# Side-chain changes in a minibinder against a MerR family regulator

The target is a MerR family transcriptional regulator from Liquorilactobacillus.

Target sequence: MTDEKFSLKADLVIGIGDLSKLTGVSTRQLRYWEKKGYLETPVTEKNVTRKYEFEAFYKVRAIKKYLDEGFTLGKAVERADQRKKQVMICKQFVIGNFIDVLVEDEEKLYGKIDMGYLDEVKSQHLYGIVDEKGTRFKLEID

Starting binder sequence: MTKRETLIRMFEILIDYYQSMIEFLEYYKSETGSGKRSKDLQEMIDFTKAIKKNVTDKANMLKAL

Backbone model:
Amino acid sequence: MTDEKFSLKADLVIGIGDLSKLTGVSTRQLRYWEKKGYLETPVTEKNVTRKYEFEAFYKVRAIKKYLDEGFTLGKAVERADQRKKQVMICKQFVIGNFIDVLVEDEEKLYGKIDMGYLDEVKSQHLYGIVDEKGTRFKLEID
Amino acid sequence: MTKRETLIRMFEILIDYYQSMIEFLEYYKSETGSGKRSKDLQEMIDFTKAIKKNVTDKANMLKAL
Repeated sequence: MTDEKFSLKADLVIGIGDLSKLTGVSTRQLRYWEKKGYLETPVTEKNVTRKYEFEAFYKVRAIKKYLDEGFTLGKAVERADQRKKQVMICKQFVIGNFIDVLVEDEEKLYGKIDMGYLDEVKSQHLYGIVDEKGTRFKLEID
Repeated sequence: MTKRETLIRMFEILIDYYQSMIEFLEYYKSETGSGKRSKDLQEMIDFTKAIKKNVTDKANMLKAL
């Protein structure tokens, strides 16, 4: 089941007309941005059809947002690229950077996650809790 | 910037990302006929909405501390 849904994600591509409709960026602008190297598409040696995945859509939306805020195109692209890096770092932090995981029930997989201190003087210690009530944060004050 | 403020900002970045993913998936589904593929897409949308809601709830918990 899970593998089928991830396989479906690999098939989720849209054409330039759909990308334009979703983002409000004209197809002329999208072709110009691609020509300038601001948009990357998957490299395929056998396919000549221009297709766009979610990540391309996300970048175009970010560029458009920064343009609407008054940035130049070059600056908007720079900010969109930085935003993508921020998303990747945030996802890695959520997946991998807990200090410790304390198992409290091996069969039900309940426990807590030591997330460290929220403050520089180490007075506020944050934990993630997983138990029969669900997931939540717990703050312990020293 | 405190670690609490950093975690809140991190969650806000992810909320925006997942909202964009929901919009992409809903458009893709609107261009798909009924059937198994449309149902699979709706499950993906529902799952992504649940993730976004969970992250939103956690960000609000941190703001209230």

Every structure and binding outcome described here is a computational prediction, not a measurement.

## The binder's termini and the surface around target Phe93

The first mutant is L7F+L65V, and its predicted interface is about as stable as that of the starting design. The binder's Phe7 keeps the contact that Leu7 makes with target Phe93 and also reaches target Leu118, while Val65 lies against target Leu139 just as Leu65 does. Binder Tyr17 also picks up target Lys91. Both changes swap one hydrophobic side chain for another, which may be why they matter so little. The starting design remains the current lead.

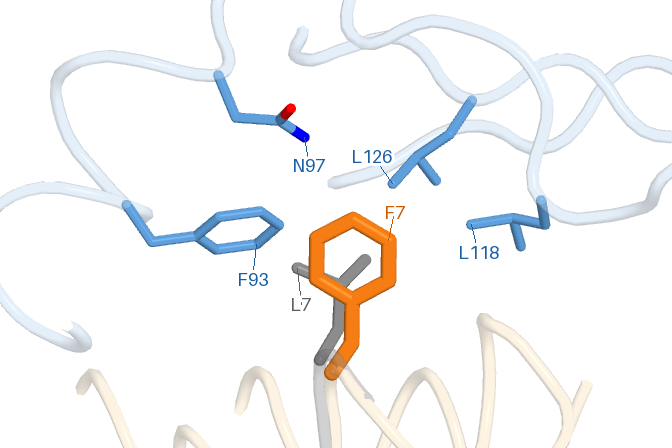
L7F beside target Phe93, Asn97, Leu118 and Leu126, with the old side chain in gray, the new one in orange and the target's residues in blue. Each close-up shows one of several predicted models, with close polar atoms joined by dashes; some don't hold up in repeat predictions, and the text doesn't count them.

Relative to the current lead, T2V+M44F gives an equivalent predicted binder. Binder Thr2 only grazes target Leu118, whereas Val2 settles against target Phe93, and binder Met1 gains target Asp119 and Glu120. In helix 2, however, Met44 rests on target Leu8 and Leu12, and Phe44 gives these up for a glancing contact with target Lys5. Gain and loss may cancel, and neither change is kept.

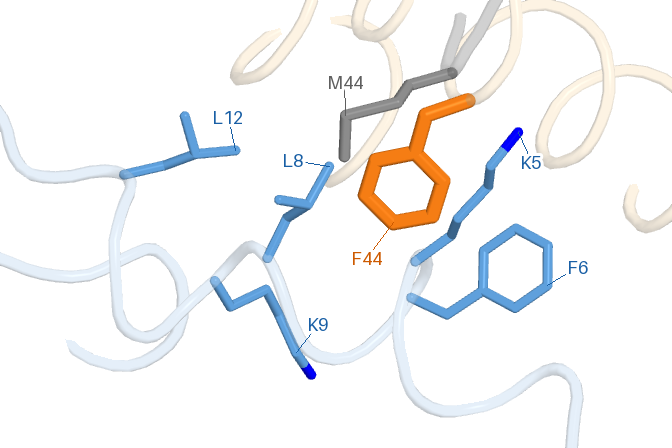
M44F with target Lys5, Phe6, Leu8, Lys9 and Leu12.

With K3Y, predicted binding is essentially unchanged. The binder's Lys3 hydrogen-bonds to the backbone of target Met115 and touches target Leu118. Tyr3 bonds to target Asn97 instead and lays its ring against target Phe93, Tyr117 and Leu118. The broader contact brings no evident benefit, so the current lead keeps Lys3.

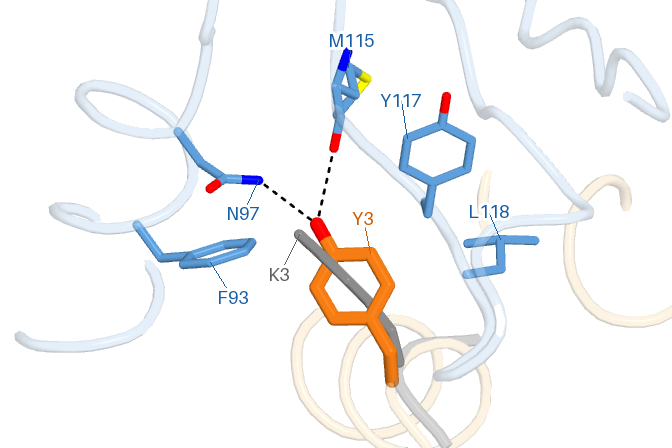
K3Y among target Phe93, Asn97, Met115, Tyr117 and Leu118.

## The middle of helix 1

The predicted effect of L14F on binding is detrimental. Binder Leu14 sits against target Cys90, but Phe14 cannot be placed reliably, so there are no new contacts to interpret. A rigid ring may be too bulky where the binder's helix meets the target's, though that is only an inference. Leu14 stays.

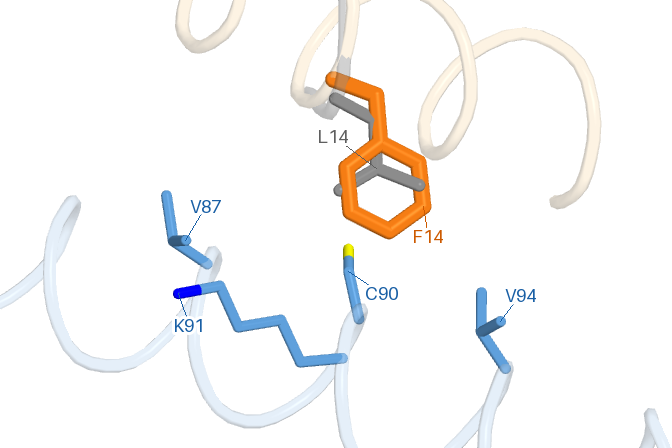
L14F with target Val87, Cys90, Lys91 and Val94.

After S20A, the modelled interface is plausibly more stable. Binder Ser20 lies against target Phe54 and Tyr58 and hydrogen-bonds to target Arg61. Ala20 loses that bond but touches all three residues. Meanwhile binder Asp16 gains a salt bridge to Arg61, and binder Phe24 reaches target Leu12. A methyl group probably suits this aromatic setting better than a hydroxyl, and alanine also favors a helix. This mutant becomes the current lead.

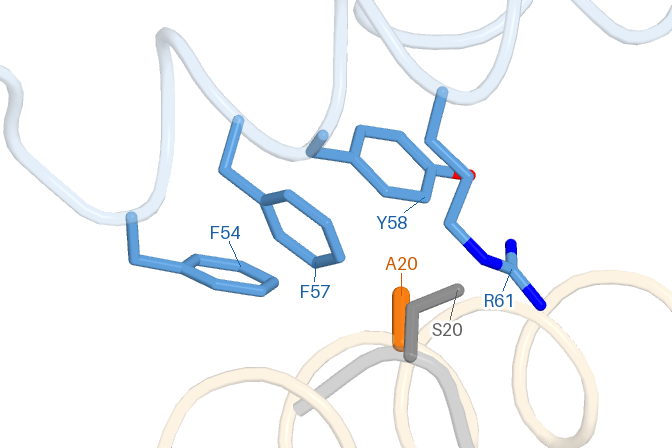
S20A with target Phe54, Phe57, Tyr58 and Arg61.

Compared with that lead, Y17Q is expected to make a poorer binder. The binder's Tyr17 spans target Phe54, Tyr58, Val87 and Lys91, with a hydrogen bond to the lysine. Gln17 keeps the other partners but loses Lys91, and a new hydrogen bond from binder Asp16 to target Tyr58 does not make up the difference. A broad ring likely fills this space between target helices better than a flexible amide. Tyr17 is retained.

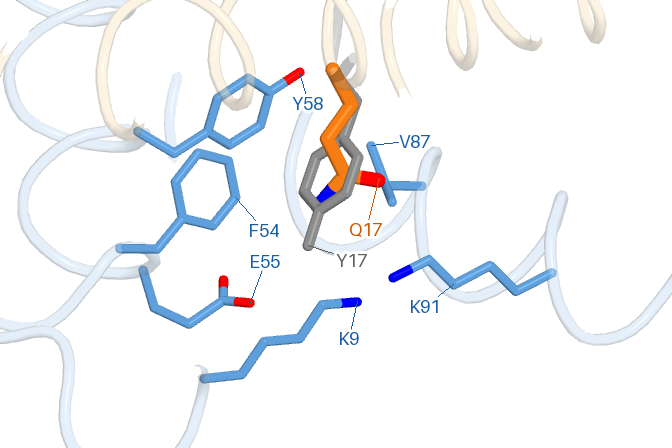
Y17Q with target Phe54, Glu55, Tyr58, Val87 and Lys91.

## The flanks of helix 1

With K3P, predicted binding improves. In the current lead, binder Lys3 touches only target Leu118, and Pro3 does the same, so the contacts do not explain the gain. Proline is usually tolerated in the first turn of a helix, where the backbone NH it lacks is not needed for helical hydrogen bonds. K3P is carried forward.

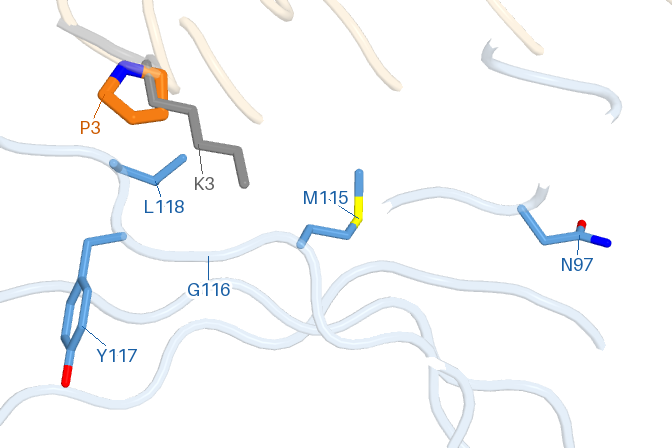
K3P near target Asn97, Met115, Gly116, Tyr117 and Leu118.

The computed effect of R9W+Y28I is favorable. Binder Arg9 sits close to another positive charge, target Arg83, whereas the neutral Trp9 leans on target Gln86. Binder Ile28 keeps Tyr28's contacts with target Leu12 and Ile14 but lets go of Val13.

Elsewhere, binder Arg37 gains a hydrogen bond to the backbone of target Asp11, and binder Glu31 is no longer near the like charge of target Asp18. Binder Leu41 loses target Leu12, and binder Glu43 loses its salt bridge to target Lys5. Relief of charge repulsion is a reasonable explanation, but neither change can be credited alone. Both enter the current lead.

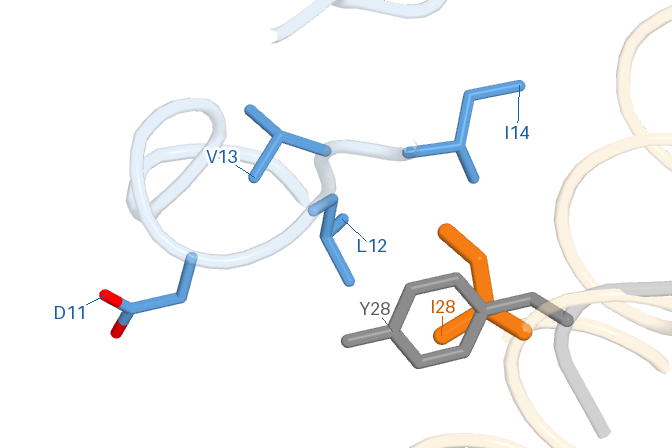
Y28I with target Asp11, Leu12, Val13 and Ile14.

## Along the binding face of helix 1

After L7R+D16E, the predicted interface is far less stable. Binder Leu7 rests on target Phe93, while Arg7 finds no lasting partner. Binder Asp16 forms salt bridges with target Arg61 and Arg83, but the longer Glu16 only brushes those arginines and target Tyr58 and Lys65.

The whole binder shifts. Its Met10 leaves target Phe93 and its Ile13 and Leu14 leave target Cys90, although its Arg37 gains a salt bridge to target Asp11. A charge on the hydrophobic face, the lost salt bridges or both could be responsible. Neither change is kept.

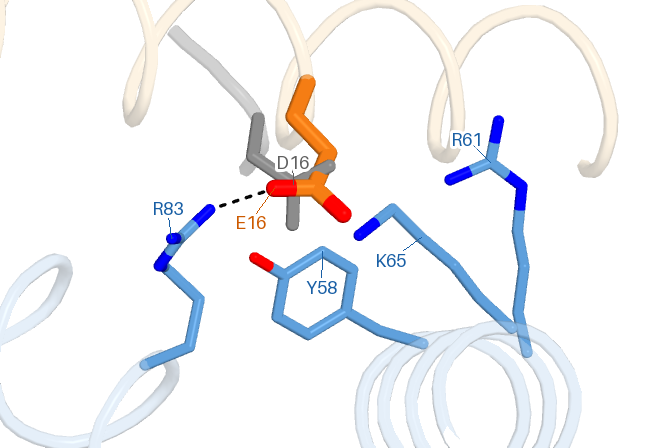
D16E with target Tyr58, Arg61, Lys65 and Arg83.

Relative to the current lead, R4Y+F24R+Y27W+F47Q makes a much poorer predicted binder. Binder Phe24 nestles among target Leu12, Ile14, Glu53, Phe54 and Phe57. Arg24 still touches the phenylalanines and hydrogen-bonds to the backbone of target Leu12 and Tyr52, but it brings a charge into a largely hydrophobic pocket. Binder Trp27 loses Tyr27's hydrogen bond to target Asp18 and trades target Ile14 for Lys21.

Binder Tyr4 gives up Arg4's hydrogen bonds with target Leu118 and Gln124, and lies against target Ile113, Val130 and Thr135. Binder Gln47 only skims target Met1, where Phe47 contacts target Thr2 and Phe6, and binder Ile13 loses target Cys90. The charge at position 24 is a likely contributor among several, and the current lead stands.

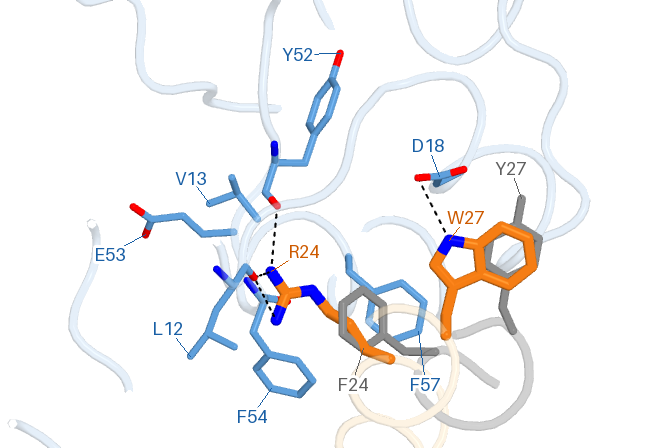
F24R+Y27W with target Leu12, Asp18, Tyr52, Glu53, Phe54 and Phe57.

With P3F+R4I+M10I+L62I, computed binding holds about level. The binder's Phe3 and Ile4 both touch target Leu118, although Pro3's contact with target Asp119 and Arg4's hydrogen bonds are gone. Binder Ile10 covers target Cys90 and Phe93 as Met10 does, and binder Ile62 keeps target Phe137 while losing Leu126. This end of the binder seems to accept a range of hydrophobic shapes. None of the changes is carried forward.

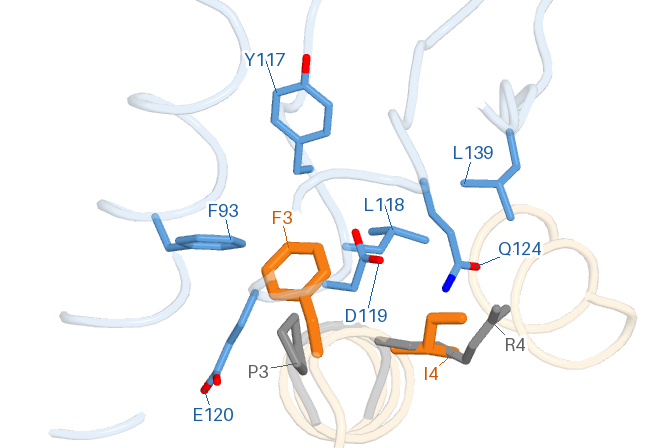
P3F+R4I near target Phe93, Tyr117, Leu118, Asp119 and Gln124.

The predicted effect of I13V is neutral. Binder Ile13 meets target Arg83, Gln86, Val87 and Cys90, and the shorter Val13 loses only Gln86. A branched hydrophobic side chain of either size appears to be enough here. The current lead keeps Ile13.

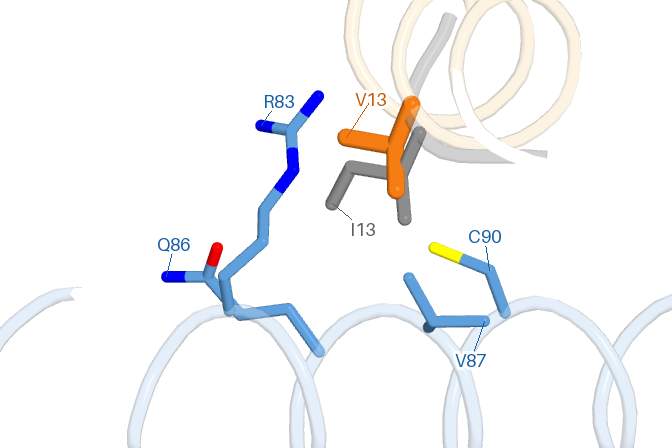
I13V with target Arg83, Gln86, Val87 and Cys90.

## Helix 2 and the region around target Phe54

After M21K+E43I+V55Y+N60D, the modelled interface is plausibly more stable. Binder Tyr55 reaches target Val94, whereas the smaller Val55 has no regular partner on the target. Binder Lys21 lies against target Phe54 as Met21 does, presumably through its aliphatic stem. Binder positions 43 and 60 make no persistent target contact before or after, and binder Asp16 loses its salt bridge to target Arg83. Tyr55 offers the most visible explanation, but this mutant does not isolate it. All four changes join the current lead.

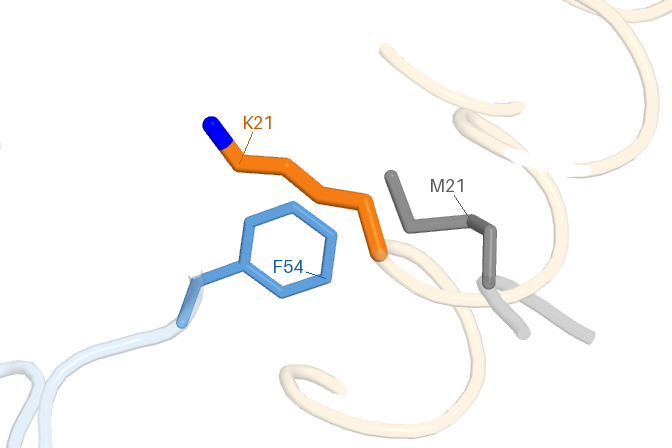
M21K beside target Phe54.

Against this lead, F11S+K21R+L25I+L65K is predicted to be a far poorer binder. Arg21 preserves the contact with target Phe54, but the binder's Ser11, Ile25 and Lys65 all disengage. The residues they replace meet hydrophobic target side chains: Phe11 lies on Val94 and Ile99, Leu25 on Leu12, and Leu65 on Leu109. Binder Leu14 also loses target Lys91, and binder Tyr55 loses target Val94. The combined loss of nonpolar contact probably explains the drop, and the changes are discarded.

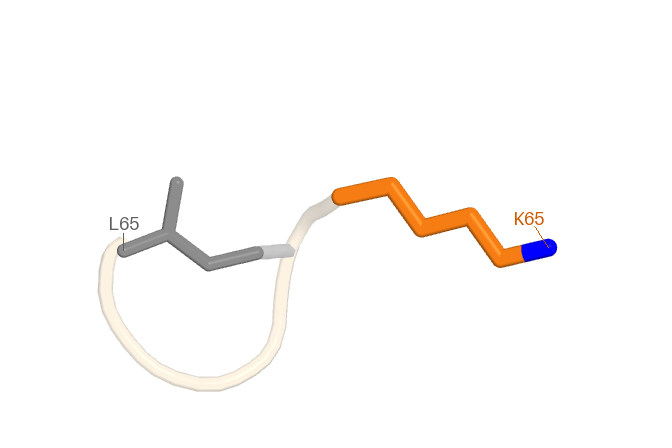
L65K, with the old binder laid onto the new pose and no target residue close enough to be drawn.

With D16W+F24K+I43W+L65I, predicted binding deteriorates sharply. Binder Trp16 spreads over target Tyr58, Arg61, Ala62 and Lys65 but cannot form Asp16's salt bridge to Arg61. Binder Lys24 hydrogen-bonds to the backbone of target Leu12 and lies among target Ile14, Leu22, Phe54 and Phe57, again putting a charge in place of the ring.

Binder Trp43, like Ile43, has no settled target contact. Binder Ile65 loses target Leu109, and binder Leu25 loses target Leu12. Burying a charge and breaking a salt bridge could both be costly, and their shares cannot be separated. The current lead is unchanged.

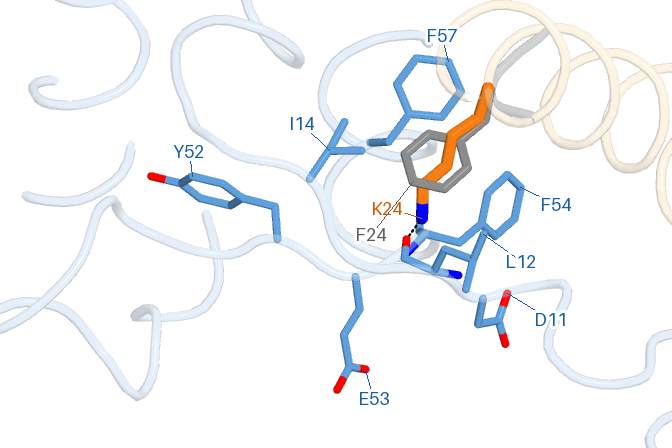
F24K, with the old binder laid onto the new pose, among target Leu12, Ile14, Glu53, Phe54 and Phe57.

The computed effect of M44R on binding is neutral. Binder Arg44 lies along target Leu8 and Leu12 as Met44 does. Its long stem may stand in for methionine while its charged tip stays in solvent. Met44 is retained.

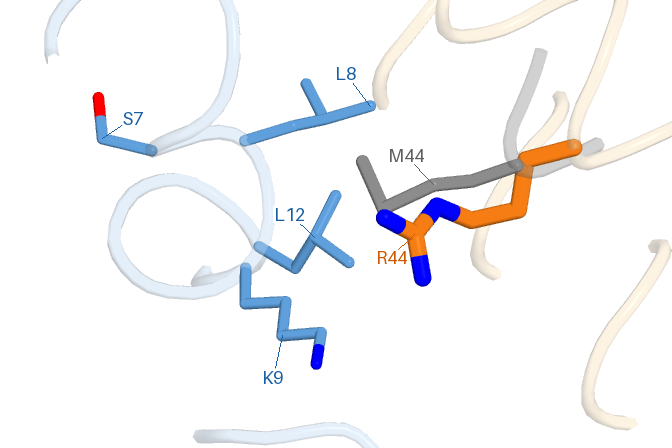
M44R with target Ser7, Leu8, Lys9 and Leu12.

After K21M, which restores the starting residue, the predicted interface is about as stable as before. Either side chain rests on target Phe54, so a long aliphatic segment seems sufficient, with or without a charge. This suggests that M21K contributes little to the gain of the mutant that introduces it. Lys21 stays.

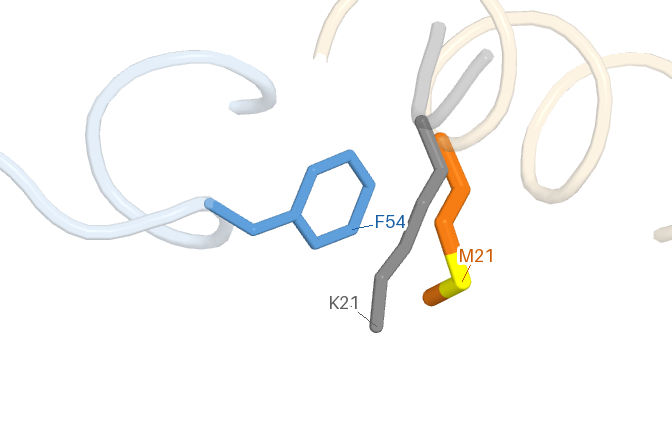
K21M beside target Phe54.

Relative to the current lead, the reversion I43E gives an equivalent predicted binder. Neither Ile43 nor Glu43 engages the target consistently, and binder Leu25 loses its contact with target Leu12 at no evident cost. Together with K21M, this points to V55Y, N60D or both as the likelier source of the earlier gain. Ile43 is kept.

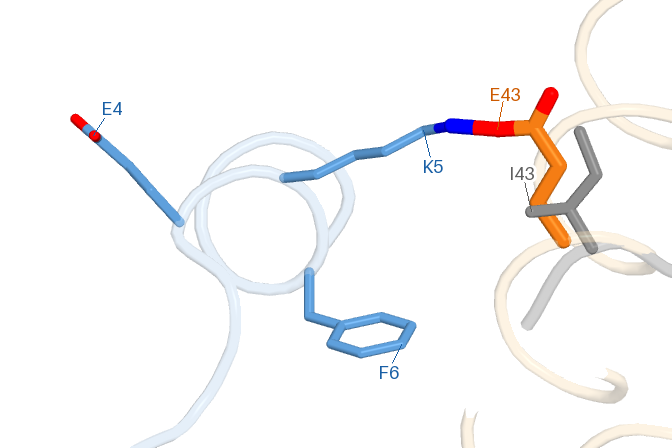
I43E with target Glu4, Lys5 and Phe6.

## The interface as a whole

The best design overall carries K3P+R9W+S20A+M21K+Y28I+E43I+V55Y+N60D. It is predicted to bind far better than the starting design, and its interface is modelled with confidence.

Final binder sequence: MTPRETLIWMFEILIDYYQAKIEFLEYIKSETGSGKRSKDLQIMIDFTKAIKKNYTDKADMLKAL

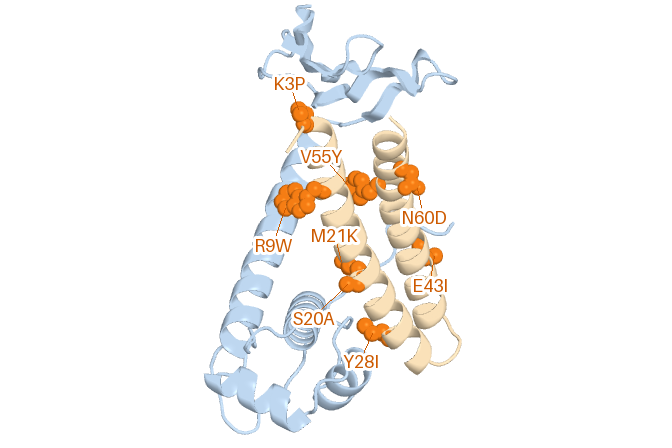
The whole final complex, with the target in pale blue, the binder in pale orange and the side chains that differ from the start as orange spheres.

The predictions favor a continuous hydrophobic face on binder helix 1. Single changes give the clearest guidance: leucine over phenylalanine at position 14 against target Cys90, tyrosine over glutamine at 17 among target Phe54, Tyr58 and Val87, and alanine over serine at 20. Position 13 takes isoleucine or valine. Combined changes suggest, less directly, keeping binder Phe24 in the pocket lined by target Leu12, Ile14, Phe54 and Phe57, and keeping binder Leu7 and Phe11 near target Ile99.

Around that core, the favored model pairs binder Asp16 and Glu23 with target Arg61, and binder Tyr27 with target Asp18. It also places binder Trp9 on target Gln86, binder Ile28 on target Leu12 and Ile14, and binder Tyr55 on target Val94, though none of these is tested alone. Proline is favored over lysine at binder position 3, for reasons the contacts leave open.

Charge appears tolerable at binder positions 21, 43 and 44. The mutants with the largest predicted losses put a charge at 7 or 24, or remove hydrophobic side chains at 11 and 65, always alongside other changes. The predictions therefore argue against such substitutions, and against assuming that a larger side chain or an extra contact will help.